# Mutating a minibinder against a SWIM-type domain protein

The target is a SWIM-type domain-containing protein from Thermoprotei.

Target sequence: MTVNYKIVKESLQSSTNLSSLSDRVWESLHERRVLRLTCGETYFWIFSSRERDYLIIPKVYCSCMDFELNVIMRGSKKYCYHLITQYIAEVRGMFRELRINDELLRDVIIEVLYVGRSNTLRKLMMQ

Starting binder: NIARFLRRLIKILIYLISFVRKNKEDDSSKQYKKIEKIILDVVKEAFGKDGNKKQPKIVKDLYNMFADIFNDSEQ

Structure prediction before any mutation:
């Protein structure tokens, strides 16, 4: 997996404000905003903020607006902040894990992509 | 908006297929193929498990684009 380390290093090094990016990333990691949803042997990743949830496929995709505009449409960068944060969370174990069946997983995916916020996920996260 | 939702699903599939093809030696390829399968199942569910749903033409066009892309991915 040496490719993942190079990608993260390049993204961090290419940031216009590395200090500010690092602070935002570390705050999100400490607040456990990165979630891993485990369904059998499959993992899905969510970045959960107060108002919006984003679907993450590691190294590949994020459902956020920055990914849509700047990675897909403009091609001006390779990764959004959420993808960088997810990778660091995965490597350092700074994520919350939730087990989920396939029916609930599909509901979460639909809600995240259709609405942008998953009430099903909020119910799973309640204590 | 159902059309935006389906466009996002199709984009996910395109990016997954491209990533797997370019990184065939990646240890995580099995995970991405399982994710692809789940996303595909979500698309099928959205296009009408039952015939009671009427879909706008733009949704049908997106589904046909998806089918073309999926068939091309097998080459």

All structures and outcomes here are computed predictions, not measurements.

## F5I + L16V

Q: In binder helix 1, Phe5 rests on target Ile110, Leu113 and Tyr114, and Leu16 on target Ile57. What happens with Ile5 and Val16?

A: Computed binding holds steady, so the starting design remains the parent sequence for the next variant. Both smaller side chains keep the same partners, suggesting that these positions tolerate modest hydrophobic trimming.

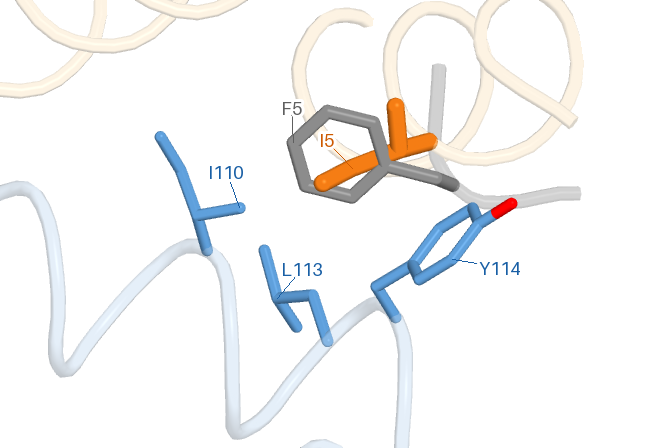
F5I beside target Ile110, Leu113 and Tyr114, with the old side chain gray, the new one orange and target residues blue. These views use one predicted model apiece and draw its polar contacts as dashes; the text follows the consensus of the predictions, so the two can differ.

## I2L + Q31L

Q: Binder Ile2 grazes target Tyr114, while Gln31 in helix 2 hydrogen-bonds to the target backbone at Glu41 and Tyr43. What if both become leucine?

A: Computed binding goes down sharply, and the variant is dropped. It cannot be placed reliably on the target. Leucine's inability to make glutamine's hydrogen bonds is a plausible cause, though neither mutation is isolated.

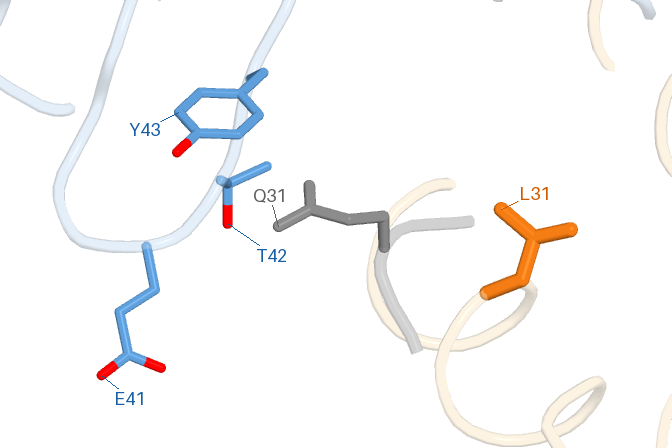
Q31L, overlaid on the parent pose, near target Glu41, Thr42 and Tyr43.

## R4G + R8Q + Y32E

Q: Binder Arg4 brushes target Met65, and Arg8 hydrogen-bonds to the backbone of target Ser63 and Leu113. Binder Tyr32 covers target Ile57 and Val60 and bonds to the Pro58 backbone. How does replacing all three fare?

A: Computed binding falls steeply, so the parent sequence stays. No dependable pose emerges. Lost hydrogen bonds, lost packing and a helix-loosening glycine could each contribute.

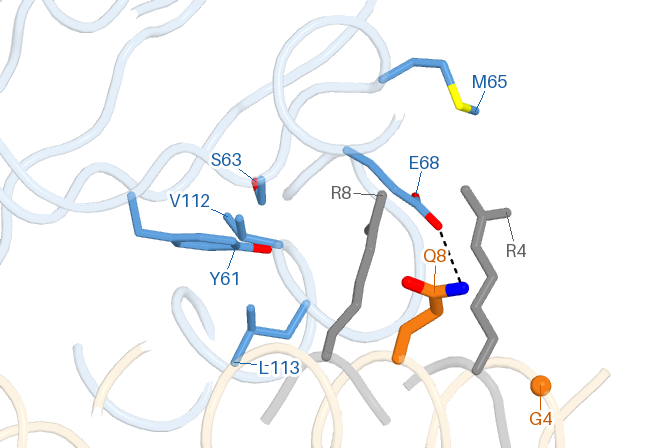
R8Q and R4G near target Ser63, Met65, Glu68 and Leu113.

## I35D

Q: Ile35, in binder helix 2, sits against target Phe44 and Ile57. What does aspartate do here?

A: It sends computed binding far down, and Ile35 is retained. The model finds no convincing complex, probably because burying a charge against hydrophobic side chains is costly.

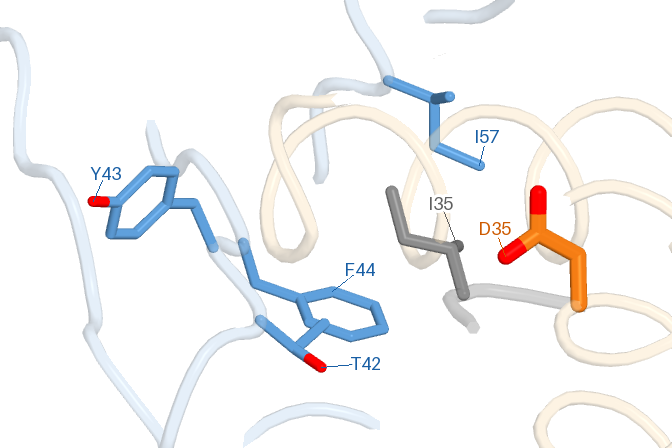
I35D, overlaid on the parent pose, near target Phe44 and Ile57.

## K11H

Q: Lys11, in binder helix 1, forms a salt bridge with target Glu68. What follows a change to histidine?

A: Computed binding goes up, and K11H enters the parent sequence. His11 leans on target Ile72, while binder Arg7 takes over Glu68. The gain may come from adding packing while keeping that charge paired.

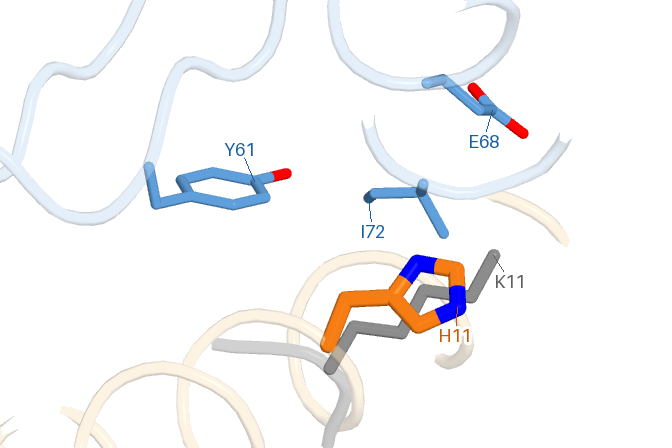
K11H with target Tyr61, Glu68 and Ile72.

## E45T

Q: Glu45, in binder helix 2, pairs with target Arg106 but lies near the like charge of target Asp107. How does threonine compare?

A: Computed binding is about the same, and Glu45 stays. Thr45 makes no lasting contact, so the lost attraction and relieved repulsion may cancel.

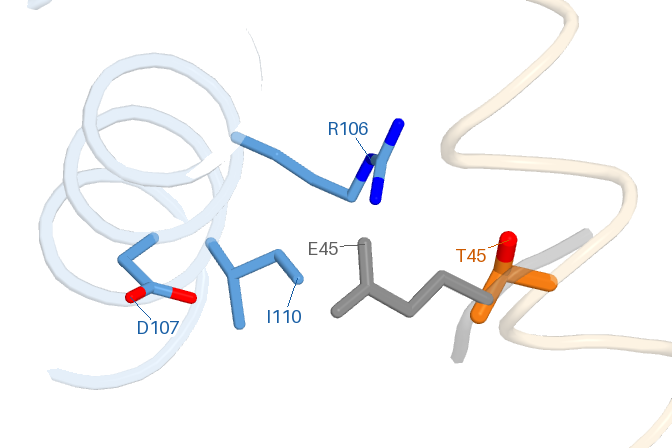
E45T with target Arg106, Asp107 and Ile110.

## Y32E

Q: Tyr32, in binder helix 2, contacts target Ile57, Val60 and the Pro58 backbone. What does glutamate do on its own?

A: Computed binding goes far down, leaving the parent sequence unchanged. The binder's placement becomes uncertain. A short, charged side chain likely replaces neither the ring's packing nor the hydroxyl's hydrogen bond.

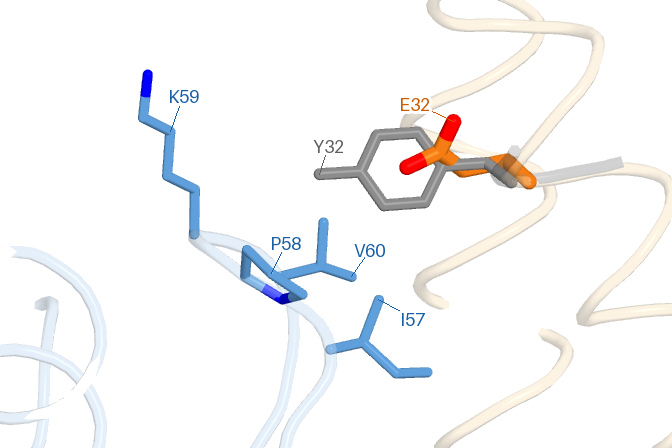
Y32E with target Ile57, Pro58, Lys59 and Val60.

## Q31R + V42I

Q: Binder Gln31 bonds to the backbone of target Glu41 and Tyr43, and binder Val42 meets target Arg106, Ile109 and Ile110. What if both grow larger?

A: Computed binding goes down, and neither mutation is kept. Arg31 bonds to target Thr42 and Tyr43, and Ile42 loses target Ile109. Binder Lys34 trades target Glu41 for Asp102 and Leu105, while binder Tyr32 loses its backbone bond. Such rearrangement may cost more than the new contacts return.

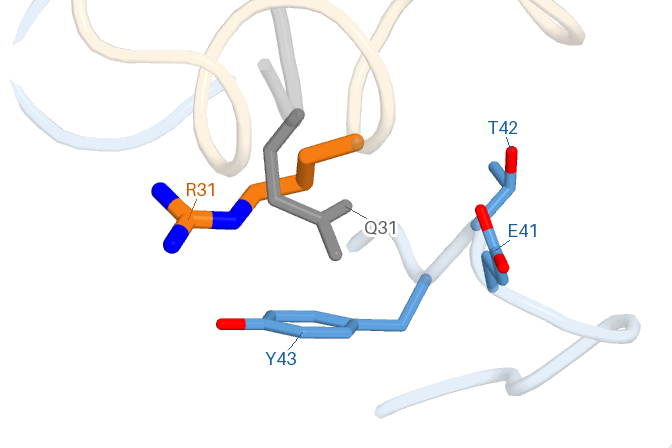
Q31R with target Glu41, Thr42 and Tyr43.

## R8L + D26E + I39V

Q: Binder Arg8 bonds to the backbone of target Leu113, loop residue Asp26 skims target Lys59, and Ile39 touches target Ile109. What do these three mutations bring?

A: A large drop in computed binding rules the variant out. It has no trustworthy pose. Losing arginine's hydrogen bond is one possible reason, but the effects cannot be separated.

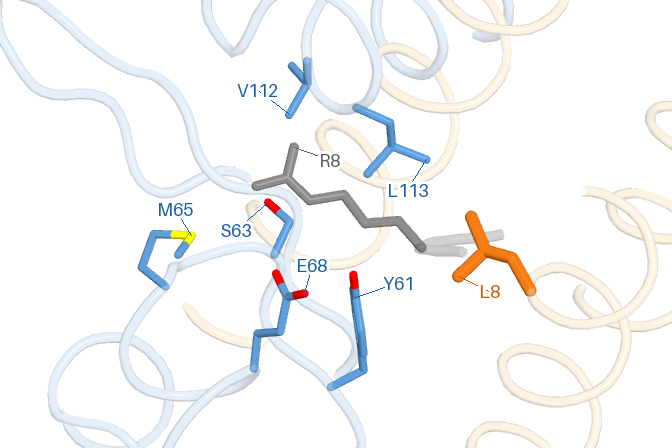
R8L, overlaid on the parent pose, near target Ser63 and Leu113.

## R7Q + L16A + I35A

Q: Binder Arg7 pairs with target Glu68, Leu16 contacts target Ile57, and Ile35 contacts target Phe44 and Ile57. What happens with glutamine and two alanines?

A: Computed binding goes down heavily, and the parent sequence stands. The complex is no longer predicted with confidence, perhaps because the alanines leave the hydrophobic patch poorly covered while glutamine removes a charge pair.

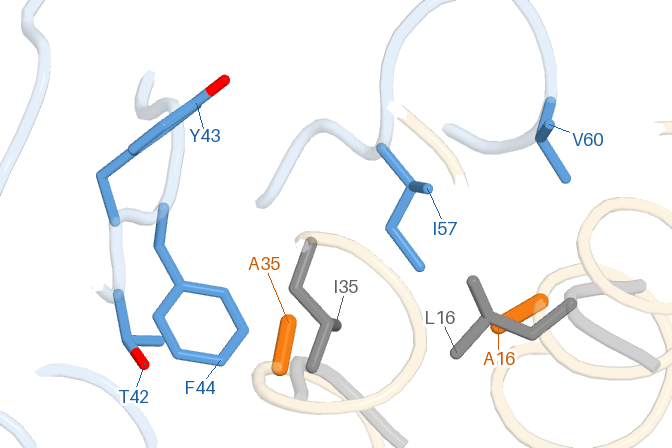
I35A and L16A with target Phe44, Ile57 and Val60.

## H11T + K34Q

Q: Binder His11 lies against target Ile72, and Lys34 in helix 2 forms a salt bridge with target Glu41. How do threonine and glutamine fare?

A: Computed binding rises, and both join the parent sequence. Thr11 only grazes target Tyr61 and Ile72, so histidine's packing seems dispensable. Gln34 nestles against and hydrogen-bonds to target Thr42, and binder Arg4 gains a salt bridge with target Glu68. Either gain could contribute.

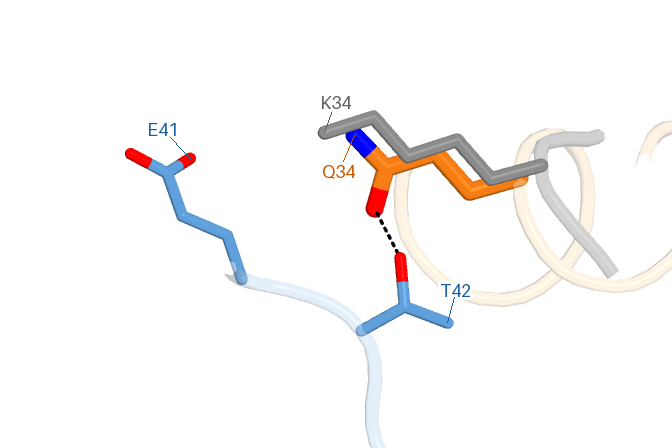
K34Q with target Glu41 and Thr42.

## F5M + I39F + E45D

Q: Binder Phe5 covers target Ile110, Leu113 and Tyr114, and Ile39 meets target Phe44 and Ile109. Binder Glu45 pairs with target Arg106 and touches Ile110. What does changing all three do?

A: Computed binding goes down, and the variant is set aside. Phe39 adds target Leu55 and Ile57, and Asp45 keeps the salt bridge. However, Met5 holds only target Tyr114, and binder Arg4 loses target Glu68. These losses, or crowding by the new ring, may outweigh the extra packing.

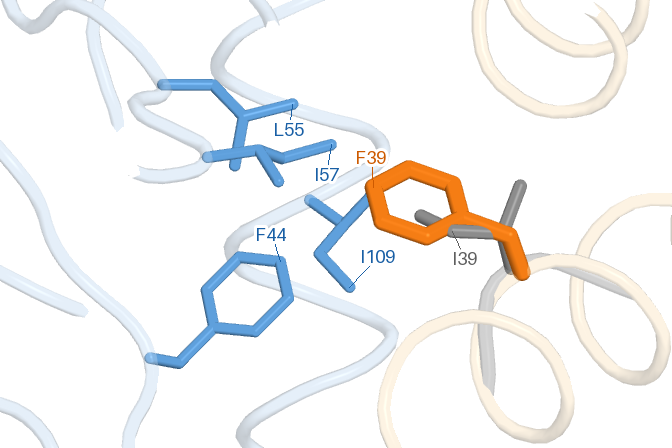
I39F with target Phe44, Leu55, Ile57 and Ile109.

## I2F + Y15L + S28D

Q: Binder Ile2 just reaches target Tyr114, Tyr15 rests on target Phe67, and loop residue Ser28 brushes target Lys59. What is the combined effect of replacing them?

A: Computed binding goes up, and all three are carried forward. Phe2 settles against target Tyr114, Leu15 meets target Tyr61 and Phe67, and Asp28 pairs with target Lys59. Binder Leu16 also gains target Val60. Closer hydrophobic fit and the added salt bridge may both help.

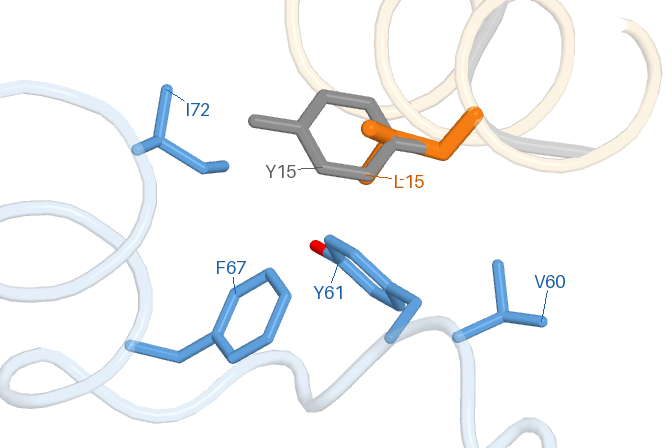
Y15L with target Val60, Tyr61, Phe67 and Ile72.

## F19Y

Q: Phe19, in binder helix 1, lies across target Lys59 and Val60. What does adding a hydroxyl change?

A: Computed binding stays level, so Phe19 remains. Tyr19 keeps the packing and hydrogen-bonds to target Lys59, a bond that may merely replace one with water.

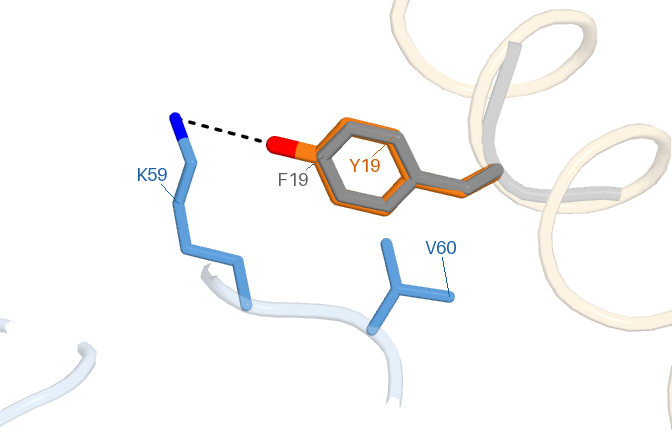
F19Y with target Lys59 and Val60.

## L15Y + Q31G

Q: Binder Leu15 contacts target Tyr61 and Phe67. Binder Gln31 touches target Thr42 and bonds to the backbone on either side. What if they become tyrosine and glycine?

A: Computed binding drops sharply, and neither is adopted. Tyr15 trades target Tyr61 for Ile72, while Gly31 has no stable contact. Earlier parent sequences tolerate Tyr15, so losing glutamine is the likelier cause, though it is not isolated.

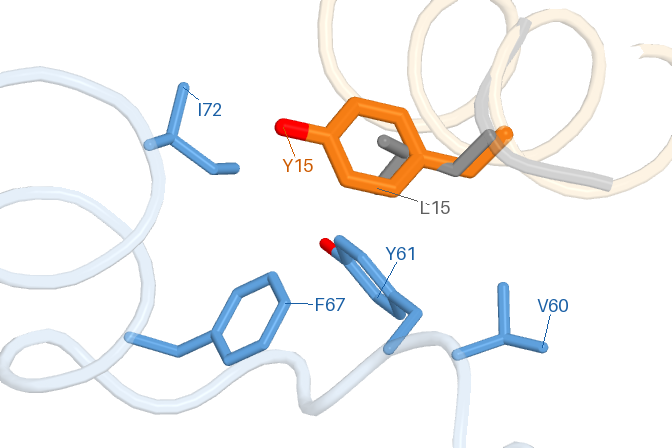
L15Y with target Val60, Tyr61, Phe67 and Ile72.

## G51T

Q: Gly51, in a binder loop, has no persistent target contact. What does threonine do?

A: Computed binding is essentially unchanged, and Gly51 stays. Thr51 also lacks a partner, which probably explains the result.

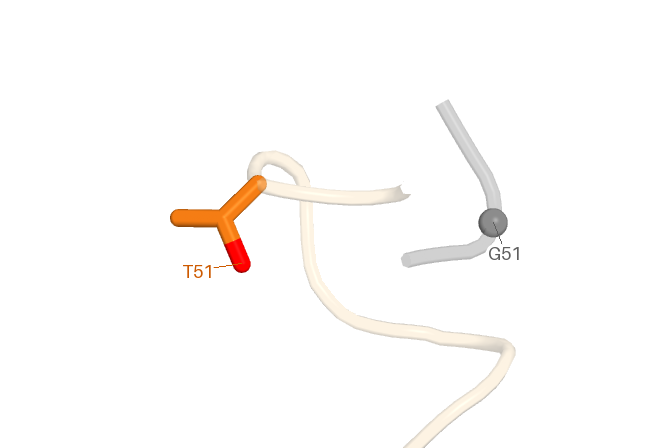
G51T, with the old binder overlaid on the new pose and no target residue close enough to draw.

## K22Q

Q: Lys22, in binder helix 1, has no regular partner on the target. How does glutamine compare?

A: Computed binding holds, and the parent sequence keeps Lys22. Gln22 skims target Thr2, apparently too lightly to matter.

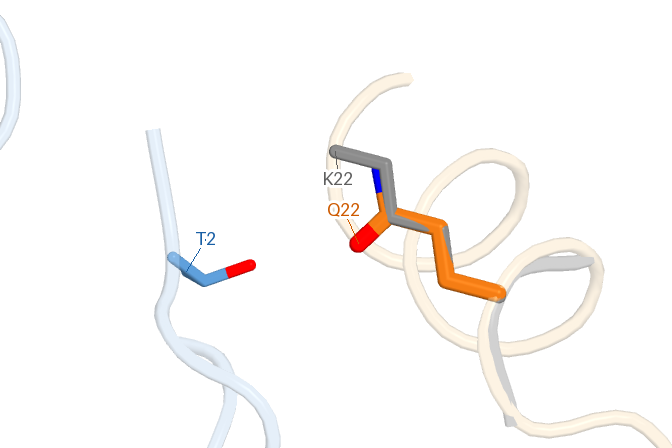
K22Q with target Thr2.

## L15M

Q: Binder Leu15 sits against target Tyr61 and Phe67. What happens with methionine?

A: There is no clear shift in computed binding, so Leu15 remains. Met15 contacts target Phe67 and Ile72, seemingly an even exchange of hydrophobic partners.

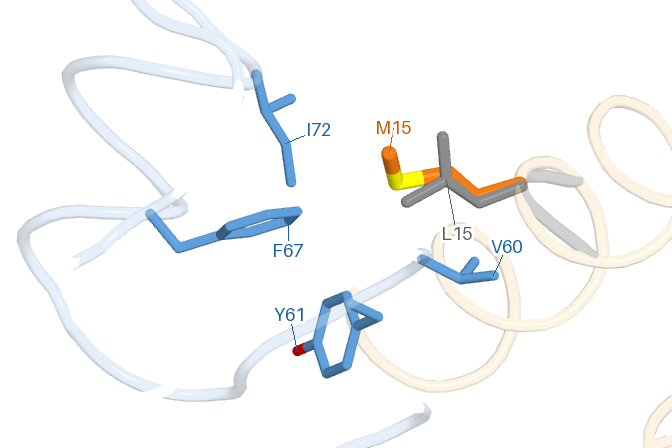
L15M with target Val60, Tyr61, Phe67 and Ile72.

## R8W

Q: Binder Arg8 hydrogen-bonds to the backbone of target Ser63 and Leu113. How does tryptophan fare?

A: Computed binding goes down steeply, and Arg8 is kept. Trp8 presses on target Tyr61, Ser63 and Glu68 without those bonds, and binder Arg4 loses its salt bridge to target Glu68. Bulk appears to be a poor substitute for arginine's hydrogen bonding.

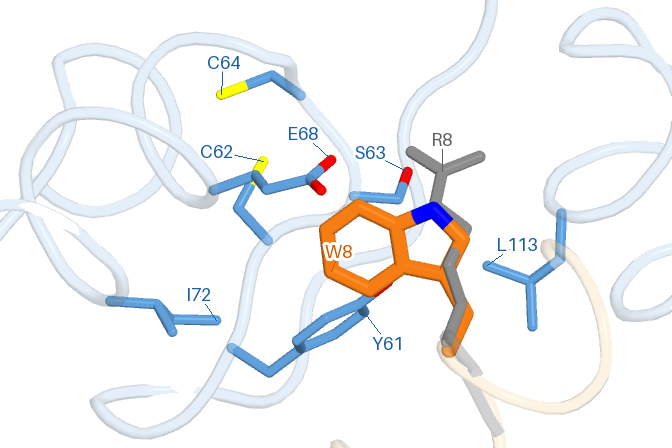
R8W with target Tyr61, Ser63, Glu68 and Leu113.

## I2F + K11T + Y15L + S28D + K34Q

The best design carries these mutations, and its computed binding is far above that of the start.

Final sequence: NFARFLRRLITILILLISFVRKNKEDDDSKQYKQIEKIILDVVKEAFGKDGNKKQPKIVKDLYNMFADIFNDSEQ

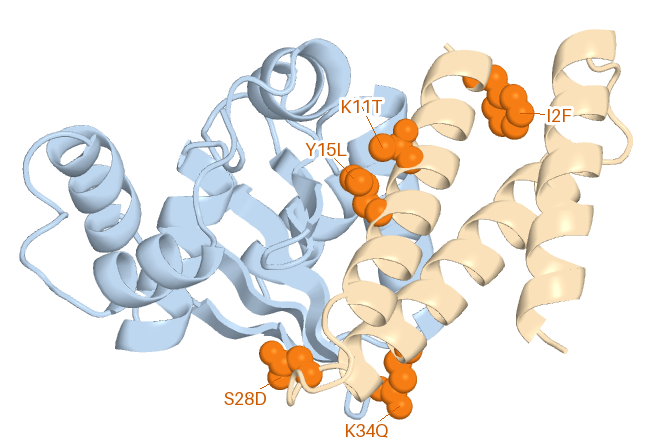
The final complex, target pale blue and binder pale orange, with side chains that differ from the start as orange spheres.

## What this target wants from a binder

The predictions favor two helices with a hydrophobic face. Binder Phe2, Phe5, Leu9 and Ile12 cover the area around target Leu113 and Tyr114. Binder Leu15, Leu16, Phe19 and Tyr32 meet the stretch from target Ile57 to Phe67. Binder Ile35, Ile38, Ile39 and Val42 cover target Phe44 and the helix bearing Ile109.

They also favor side chains that hydrogen-bond to the target backbone, namely binder Arg8, Gln31 and Tyr32. Every variant replacing one of these lowers computed binding. Around them, the best design sets Arg4 and Arg7 against target Glu68, Asp26 and Asp28 against target Lys59, and Gln34 against target Thr42, though their individual worth is unresolved.

The predictions disfavor acidic residues at binder positions 32 and 35 and tryptophan at 8. Combined variants also suggest caution with alanine at 16 and 35 or a ring at 39. The single mutations tried at 15, 19, 22, 45 and 51 make little computed difference.